Interviewer: The target is a thioredoxin-like fold domain-containing protein from an unclassified member of the Deltaproteobacteria.
Target sequence: MSIEIIILTAPGCTTCGQAKATVQKVVEQGRQEFPGLSYRTVDVAESPEIGTQYGVLSTPAIIINDTLAFRGVPKEKALIKKLESLCM
Starting nanobody, numbered straight along the chain: EVQLVESGGGLVQPGGSLRLSCAASGVTSRYIIMGWFRQAPGKGREFVATHYDIYSEIRTNYADSVKGRFTISRDNAGNSVYLQMNSLRAEDTAVYYCLFMSSADDRSGQIYDYWGQGTQVTVSS

The two are predicted to dock like this:
């Protein structure tokens, strides 16, 4: 099974770097437990159509397997718990 | 509090033109992204056009279905956005919503999306 994390960012978003760092840390630490785990960043200013797909344009926002999981900077433990729930 | 007011919708024949306007008030931060989305009956909200300023660079994006027919623009003060819609088709029938994105006065460091109430565009013979 693969899990894709999408990080929504925008120009002027001062906490988006923190969100990316948190996701990056969790993905790196979870590679052994979640071998299909990956992430990518989408700038909503460059790709505004993403709002029609997920119903969100605020940033930062964390999409996991096509479902909005977090608004704002996710807490590391909450992100890990969400990933664990997807592998049951 | 941010308020967005759309105007300019209405009933038009195929091949006709309309100009939509959206005026914003209550924002104390610079708008980063302005745009238009639309929602046809029974469908989700669809991207139409955006205009944004990345520091010293201004960019526009259009959905493929409207490219060459629709033009987004803004006034010099940046508090209004416009959508010039030409060569209208039945498929353009929808409620059109304006979008503004900006930081808020809450000091969260987040970018928020603000939406108008929508204006109906109907293209019918």
């Amino acid at each position: 099974m693969s899990i894709e994390i999408i990080i929504l960012t925008a120009p002027g978003c001062t906490t988006c770097g923190q969100a990316k760092a948190t996701v990056q840390k969790v993905v790196e630490q979870g590679r052994q437990e979640f071998p299909g785990l990956s992430y990518r960043t989408v700038d909503v200013a460059e790709s505004p159509e993403i709002g029609t797909q997920y119903g969100v344009l605020s940033t930062p926002a964390i999409i996991i397997n096509d479902t909005l999981a977090f608004r704002g900077v996710p807490k590391e433990k909450a992100l890990i718990k969400k990933l664990e729930s997807l592998c049951m | 509090e941010v308020q967005l007011v759309e105007s300019g919708g209405g009933l038009v024949q195929p091949g006709g033109s309309l100009r939509l306007s959206c005026a914003a008030s209550g924002v104390t931060s610079r708008y980063i992204i302005m745009g238009w989305f639309r929602q046809a009956p029974g469908k989700g909200r669809e991207f139409v056009a955006t205009h944004y300023d990345i520091y010293s660079e201004i960019r526009t994006n259009y959905a493929d279905s409207v490219k060459g027919r629709f033009t987004i623009s803004r006034d010099n003060a940046g508090n209004s956005v416009y959508l010039q819609m030409n060569s209208l088709r039945a498929e353009d029938t929808a409620v059109y919503y304006c979008l503004f994105m900006s930081s808020a006065d809450d000091r969260s460091g987040q970018i928020y999306d603000y939406w108008g109430q929508g204006t109906q565009v109907t293209v019918s013979s």
The structures and the binding outcomes discussed here are all computed; none has been measured. Trial 1 changes CDR3 of the starting nanobody. Briefly: D113T and binding?

Designer: It is predicted to impair binding, by a wide margin. In the starting design, the binder's D113 rests against the target's L57. With T113 the model no longer settles on a reliable placement, so no new contacts can be read. Threonine is slightly smaller and carries no charge, and perhaps it covers L57 less well. D113 stays.

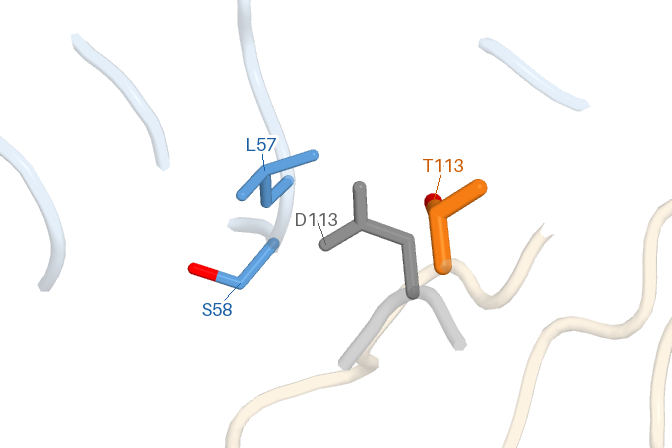
Close-up of D113T, with the old side chain in gray, the new one in orange and the target's L57 and S58 in blue. Only one of the repeated predictions is pictured each time, with dashes for its possible hydrogen bonds; the text follows the consensus of the predictions, so the two can differ.

Interviewer: Trial 2 moves to CDR1. True or false: I32M strengthens binding to the target.

Designer: False; predicted binding is essentially unchanged. The binder's I32 has no steady contact with the target here, and neither does M32. One nonpolar side chain replaces another at a place that does little at this interface, which probably explains the flat result. The working design keeps I32.

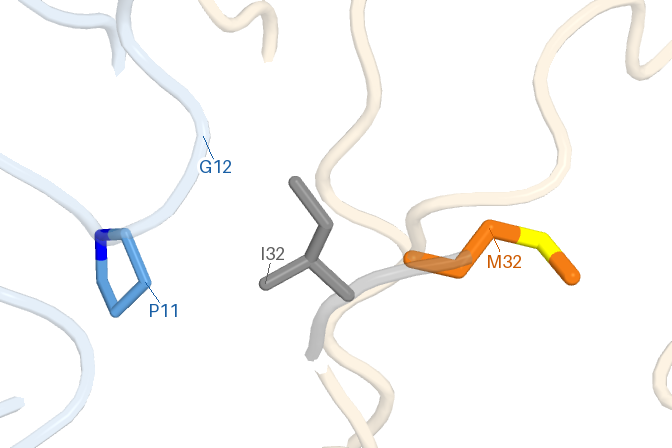
Close-up of I32M near the target's P11 and G12.

Interviewer: Trial 3 makes two CDR2 replacements together, T50V and R59Y. Does the variant represent an improvement in binding to the target?

Designer: No, the model predicts a large regression. Before the change, T50 touches the target's P48, and R59 forms a salt bridge with the target's E46. Afterwards the predicted pose is unreliable. Tyrosine has no positive charge to offer E46, so losing the salt bridge is a plausible cause, but the trial can't separate R59Y from T50V. Neither is carried forward.

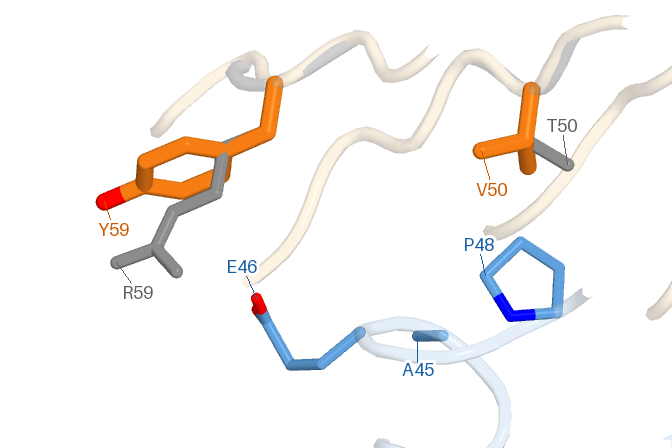
Close-up of T50V and R59Y, laid onto the earlier design's pose, with the target's A45, E46 and P48.

Interviewer: Trial 4 pairs T50S in CDR2 with I111F in CDR3. Would that disrupt binding to the target?

Designer: Yes, predicted binding is badly disrupted. T50 starts out against the target's P48. I111 nestles against A10, G12 and C13 of the target, and its backbone hydrogen-bonds with the backbone of T59. The variant has no dependable pose. Serine is smaller than threonine and phenylalanine is bulkier than isoleucine, so either could be at fault; the pair doesn't say which. Both original residues stay.

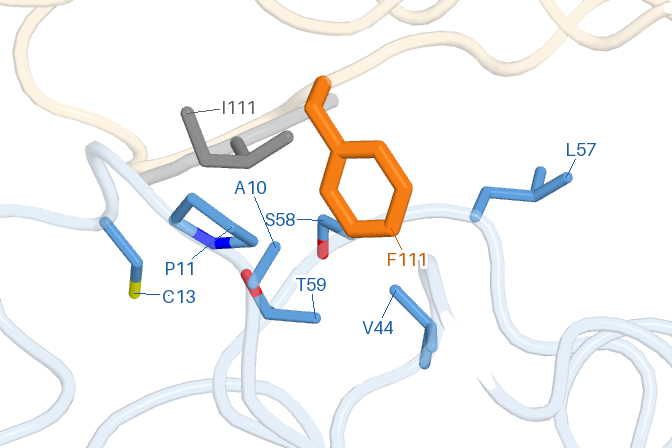
Close-up of I111F, with the target's A10, P11, C13, V44, L57, S58 and T59.

Interviewer: Trial 5 is a single CDR3 replacement. Briefly: L99Q and binding?

Designer: It impairs binding severely, according to the prediction. The binder's L99 lies against the target's L57, one nonpolar side chain on another. Q99 leaves the model without a trustworthy placement. A polar amide is probably a poor partner for L57. The working design is still the starting one.

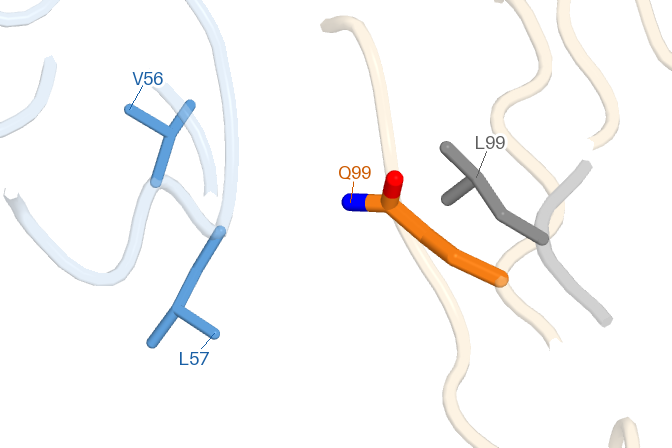
Close-up of L99Q, with the target's V56 and L57.

Interviewer: Trial 6 stays in CDR3. True or false: Q110M strengthens binding to the target.

Designer: True, predicted binding improves. Q110 only grazes the target, near T15, T59, P60 and G72. M110 makes firmer contact with T59 and G72, and the binder's I32 now reaches the target's G12. A flexible, nonpolar side chain seems to suit this spot better than a polar one. Q110M is carried forward, so the working design now has M110.

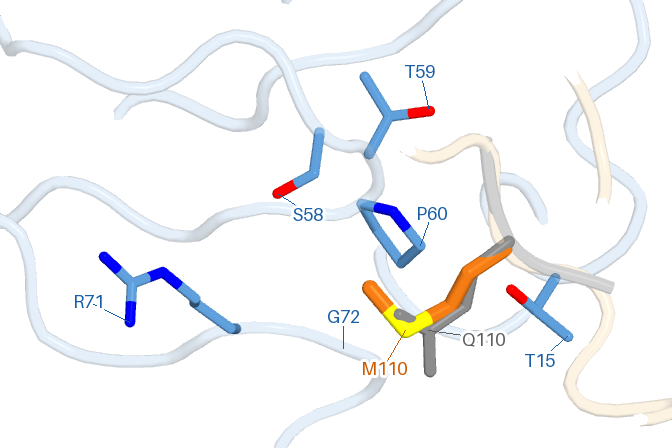
Close-up of Q110M, with the target's T15, S58, T59, P60, R71 and G72.

Interviewer: Trial 7 builds on that, in CDR2. Does the Y52I variant represent an improvement in binding to the target?

Designer: No; predicted binding is neither better nor worse. Y52 touches the target's P11 and A45 and hydrogen-bonds to E46. I52 keeps only A45, and I32 loses its contact with G12. With so much given up at so little predicted cost, the tyrosine's hydrogen bond is probably not essential. Y52 remains.

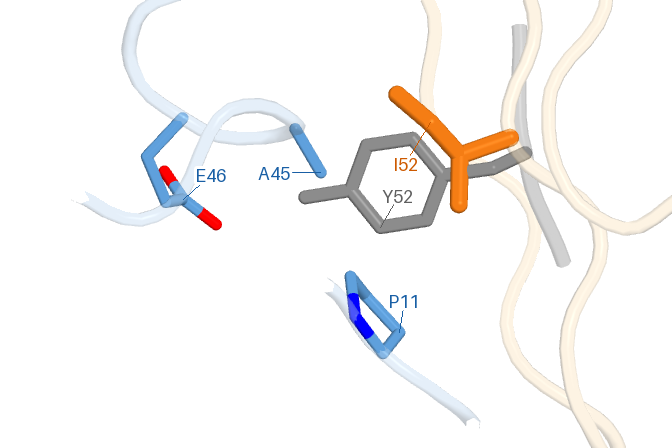
Close-up of Y52I, with the target's P11, A45 and E46.

Interviewer: Trial 8 returns to an earlier replacement, now alongside M110. Would D113T disrupt binding to the target?

Designer: Yes, the predicted disruption is again large. D113 still sits against the target's L57, and T113 again gives no pose worth trusting. M110 doesn't rescue it, which fits the idea that threonine covers L57 poorly. D113 is kept.

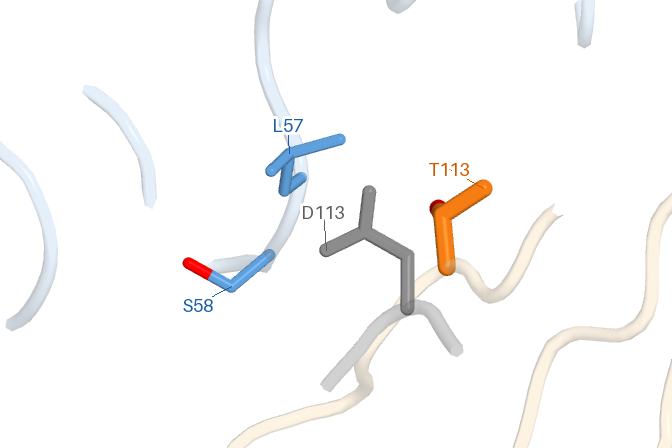
Close-up of D113T in the design with M110, with the target's L57 and S58.

Interviewer: Trial 9 tries a much larger side chain at the same position. Briefly: D113Y and binding?

Designer: The prediction is a strong impairment. Yet Y113 gains contacts: it touches the target's G51, V56, L57 and S58, and its backbone pairs with that of L57. Elsewhere, I32 loses G12, F47 loses E49 and L99 loses L57, while F37 gains E49 and Y112 gains S58. The contacts don't clearly explain so poor a result. D113 stays for now.

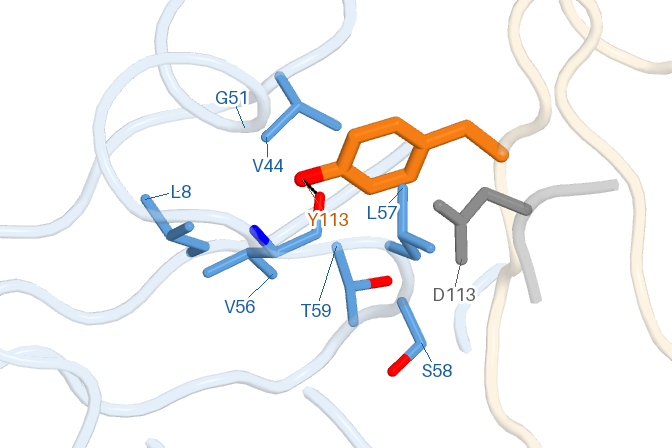
Close-up of D113Y in the design with M110, with the target's L8, V44, G51, V56, L57, S58 and T59.

Interviewer: Trial 10 goes back to CDR1. True or false: I32T strengthens binding to the target.

Designer: False; predicted binding gets much weaker. In the working design, I32 lies against the target's P11 and G12. With T32 the placement becomes unreliable. Threonine is smaller and more polar, so it probably makes a weaker nonpolar contact there. I32 stays.

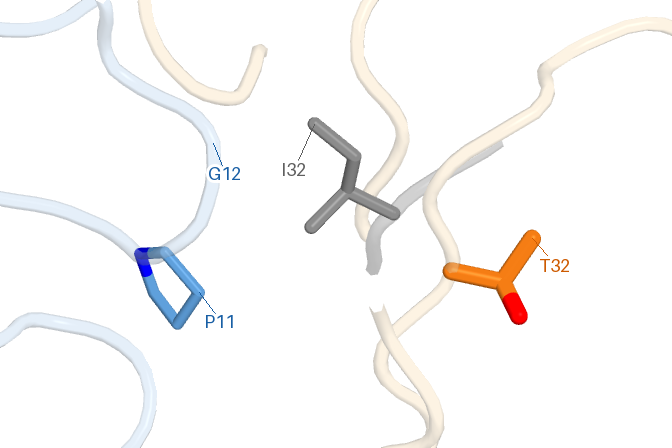
Close-up of I32T, with the target's P11 and G12.

Interviewer: Trial 11 combines T50L in CDR2 with A104R in CDR3. Does the variant represent an improvement in binding to the target?

Designer: Yes, a predicted improvement. T50 touches only the target's P48, while L50 covers both A45 and P48. Residue 104 has no steady target contact either as alanine or as arginine, and I33 gives up A45. The larger nonpolar leucine is the likelier source of the gain, though the two replacements are never separated. Both are carried forward, joining M110.

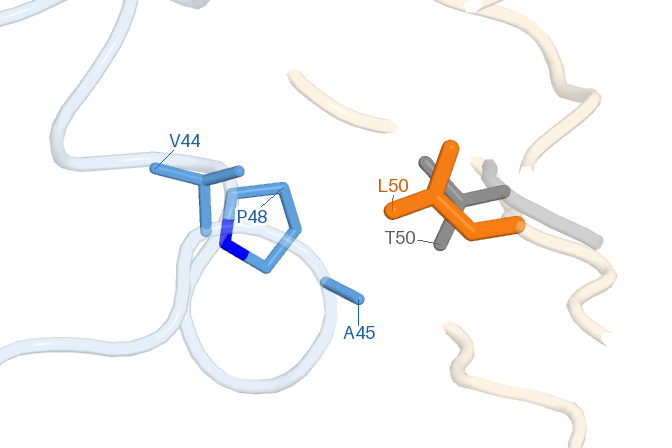
Close-up of T50L, with the target's V44, A45 and P48.

Interviewer: Trial 12 puts tyrosine at position 113 again, this time with L50, R104 and M110 in place. Would D113Y disrupt binding to the target?

Designer: No, here it is predicted to enhance binding. D113 touches L57 alone; Y113 touches the target's V56 and L57 and pairs with L57 backbone to backbone. F37 gains P48, I111 gains A10 and Y112 gains S58, while L99, M101 and W115 let go of L57. The aromatic ring probably offers V56 and L57 a broader nonpolar surface. Why it helps here and not in trial 9 isn't clear from the contacts; the surrounding replacements seem to matter. Y113 is carried forward.

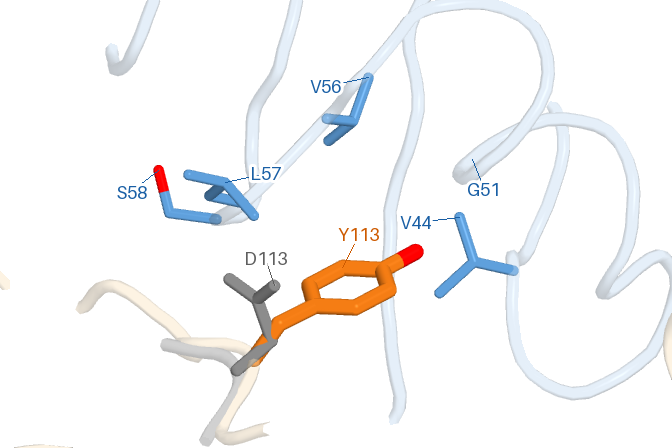
Close-up of D113Y in the design with L50, R104 and M110, with the target's V44, G51, V56, L57 and S58.

Interviewer: Trial 13 joins R59S in CDR2 to S108R in CDR3. Briefly: this pair and binding?

Designer: Predicted binding is greatly impaired. R59 loses its salt bridge with the target's E46, and S59 finds no steady contact. R108 gains a hydrogen bond from its backbone to T15, where S108 has only a glancing touch. Y113 also gains V44, but I32 loses P11, and N61 loses its hydrogen bonds to the backbone of A45 and E46. Serine's lack of charge is a reasonable suspect, though S108R can't be cleared. Neither is kept.

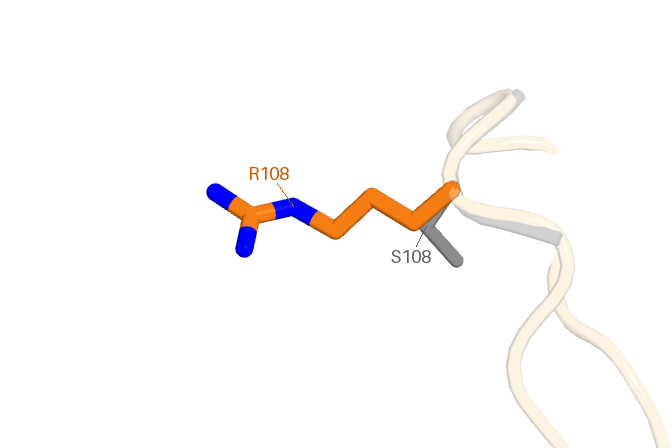
Close-up of S108R, with no target residue close enough to be drawn.

Interviewer: Trial 14 replaces a CDR3 residue on its own. True or false: I111Y strengthens binding to the target.

Designer: False; predicted binding becomes far weaker. Y111 keeps everything I111 has: the target's A10, G12 and C13, and the backbone pairing with T59. The losses lie elsewhere, in N61's bond to the backbone of E46, one of G109's backbone links to T14, and Y113's contact with V56. Tyrosine may simply be too bulky here. I111 stays.

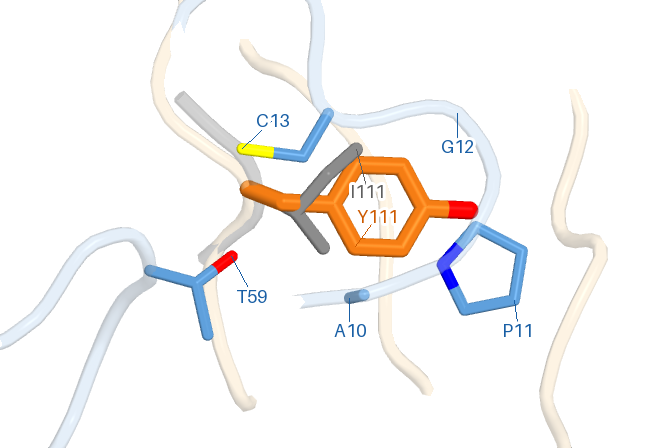
Close-up of I111Y, with the target's A10, P11, G12, C13 and T59.

Interviewer: Trial 15 exchanges one aromatic residue for another. Does the Y113W variant represent an improvement in binding to the target?

Designer: No, a predicted regression, though not among the largest. W113 keeps V56, L57 and the backbone pairing with L57, and adds the target's V44. The contacts don't account for the loss; the extra bulk may carry a cost they don't show. Y113 stays.

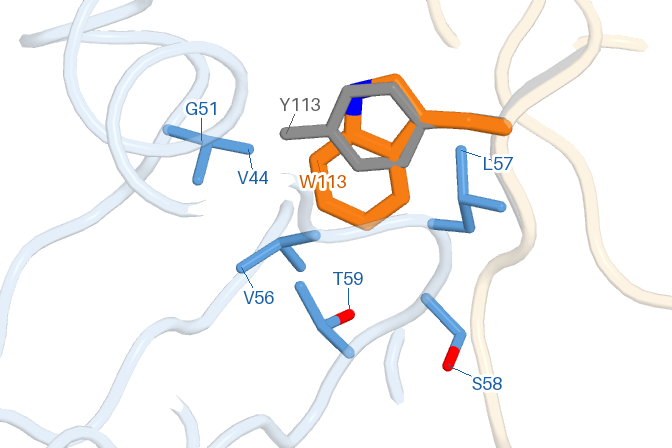
Close-up of Y113W, with the target's V44, G51, V56, L57, S58 and T59.

Interviewer: Trial 16 tests phenylalanine at 111 without a partner. Would I111F disrupt binding to the target?

Designer: Yes, a large disruption is predicted. F111 keeps I111's contacts with A10, G12 and C13 and its backbone pairing with T59; the one listed loss is F47's contact with E49. Since phenylalanine lacks tyrosine's hydroxyl and still does badly, size is the more likely problem. I111 remains.

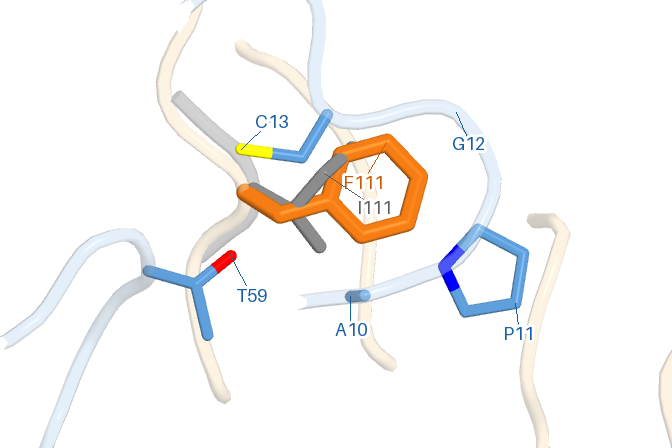
Close-up of I111F, with the target's A10, P11, G12, C13 and T59.

Interviewer: Which design stands at the end?

Designer: The one from trial 12, carrying T50L, A104R, Q110M and D113Y. Its predicted binding is far better than the starting design's.
Final nanobody: EVQLVESGGGLVQPGGSLRLSCAASGVTSRYIIMGWFRQAPGKGREFVALHYDIYSEIRTNYADSVKGRFTISRDNAGNSVYLQMNSLRAEDTAVYYCLFMSSRDDRSGMIYYYWGQGTQVTVSS

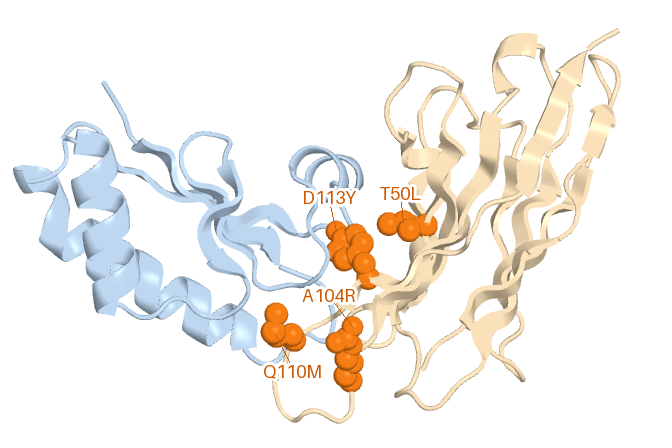
The whole final complex, with the target in pale blue, the binder in pale orange and the side chains that differ from the start as orange spheres.

Interviewer: So what does this target want from a binder?

Designer: The predictions favor a mostly nonpolar CDR3 surface. Position 111 wants isoleucine, close against A10, G12 and C13; the larger aromatics fare badly there. Position 110 favors methionine over glutamine, beside T59 and G72. Position 113 favors tyrosine near V56 and L57, but only with L50 and R104 present; threonine fails twice, and tryptophan falls short of tyrosine. Position 99 should stay leucine rather than glutamine, although its contact with L57 is gone in the final design, so its role is uncertain.

In CDR2, leucine at 50 probably helps by covering A45 and P48, though it arrives together with A104R. Arginine at 59 is worth keeping for its salt bridge with E46: both variants without it do badly, each with a second replacement. Position 52 tolerates isoleucine. In CDR1, position 32 should stay nonpolar, since threonine does badly once P11 and G12 are in reach. G109's backbone bonds to T14 and T15 also belong to the final interface, though no trial tests that position.

What to avoid, then, is extra bulk at 111, polar replacements at 32 and 99, and the loss of positive charge at 59.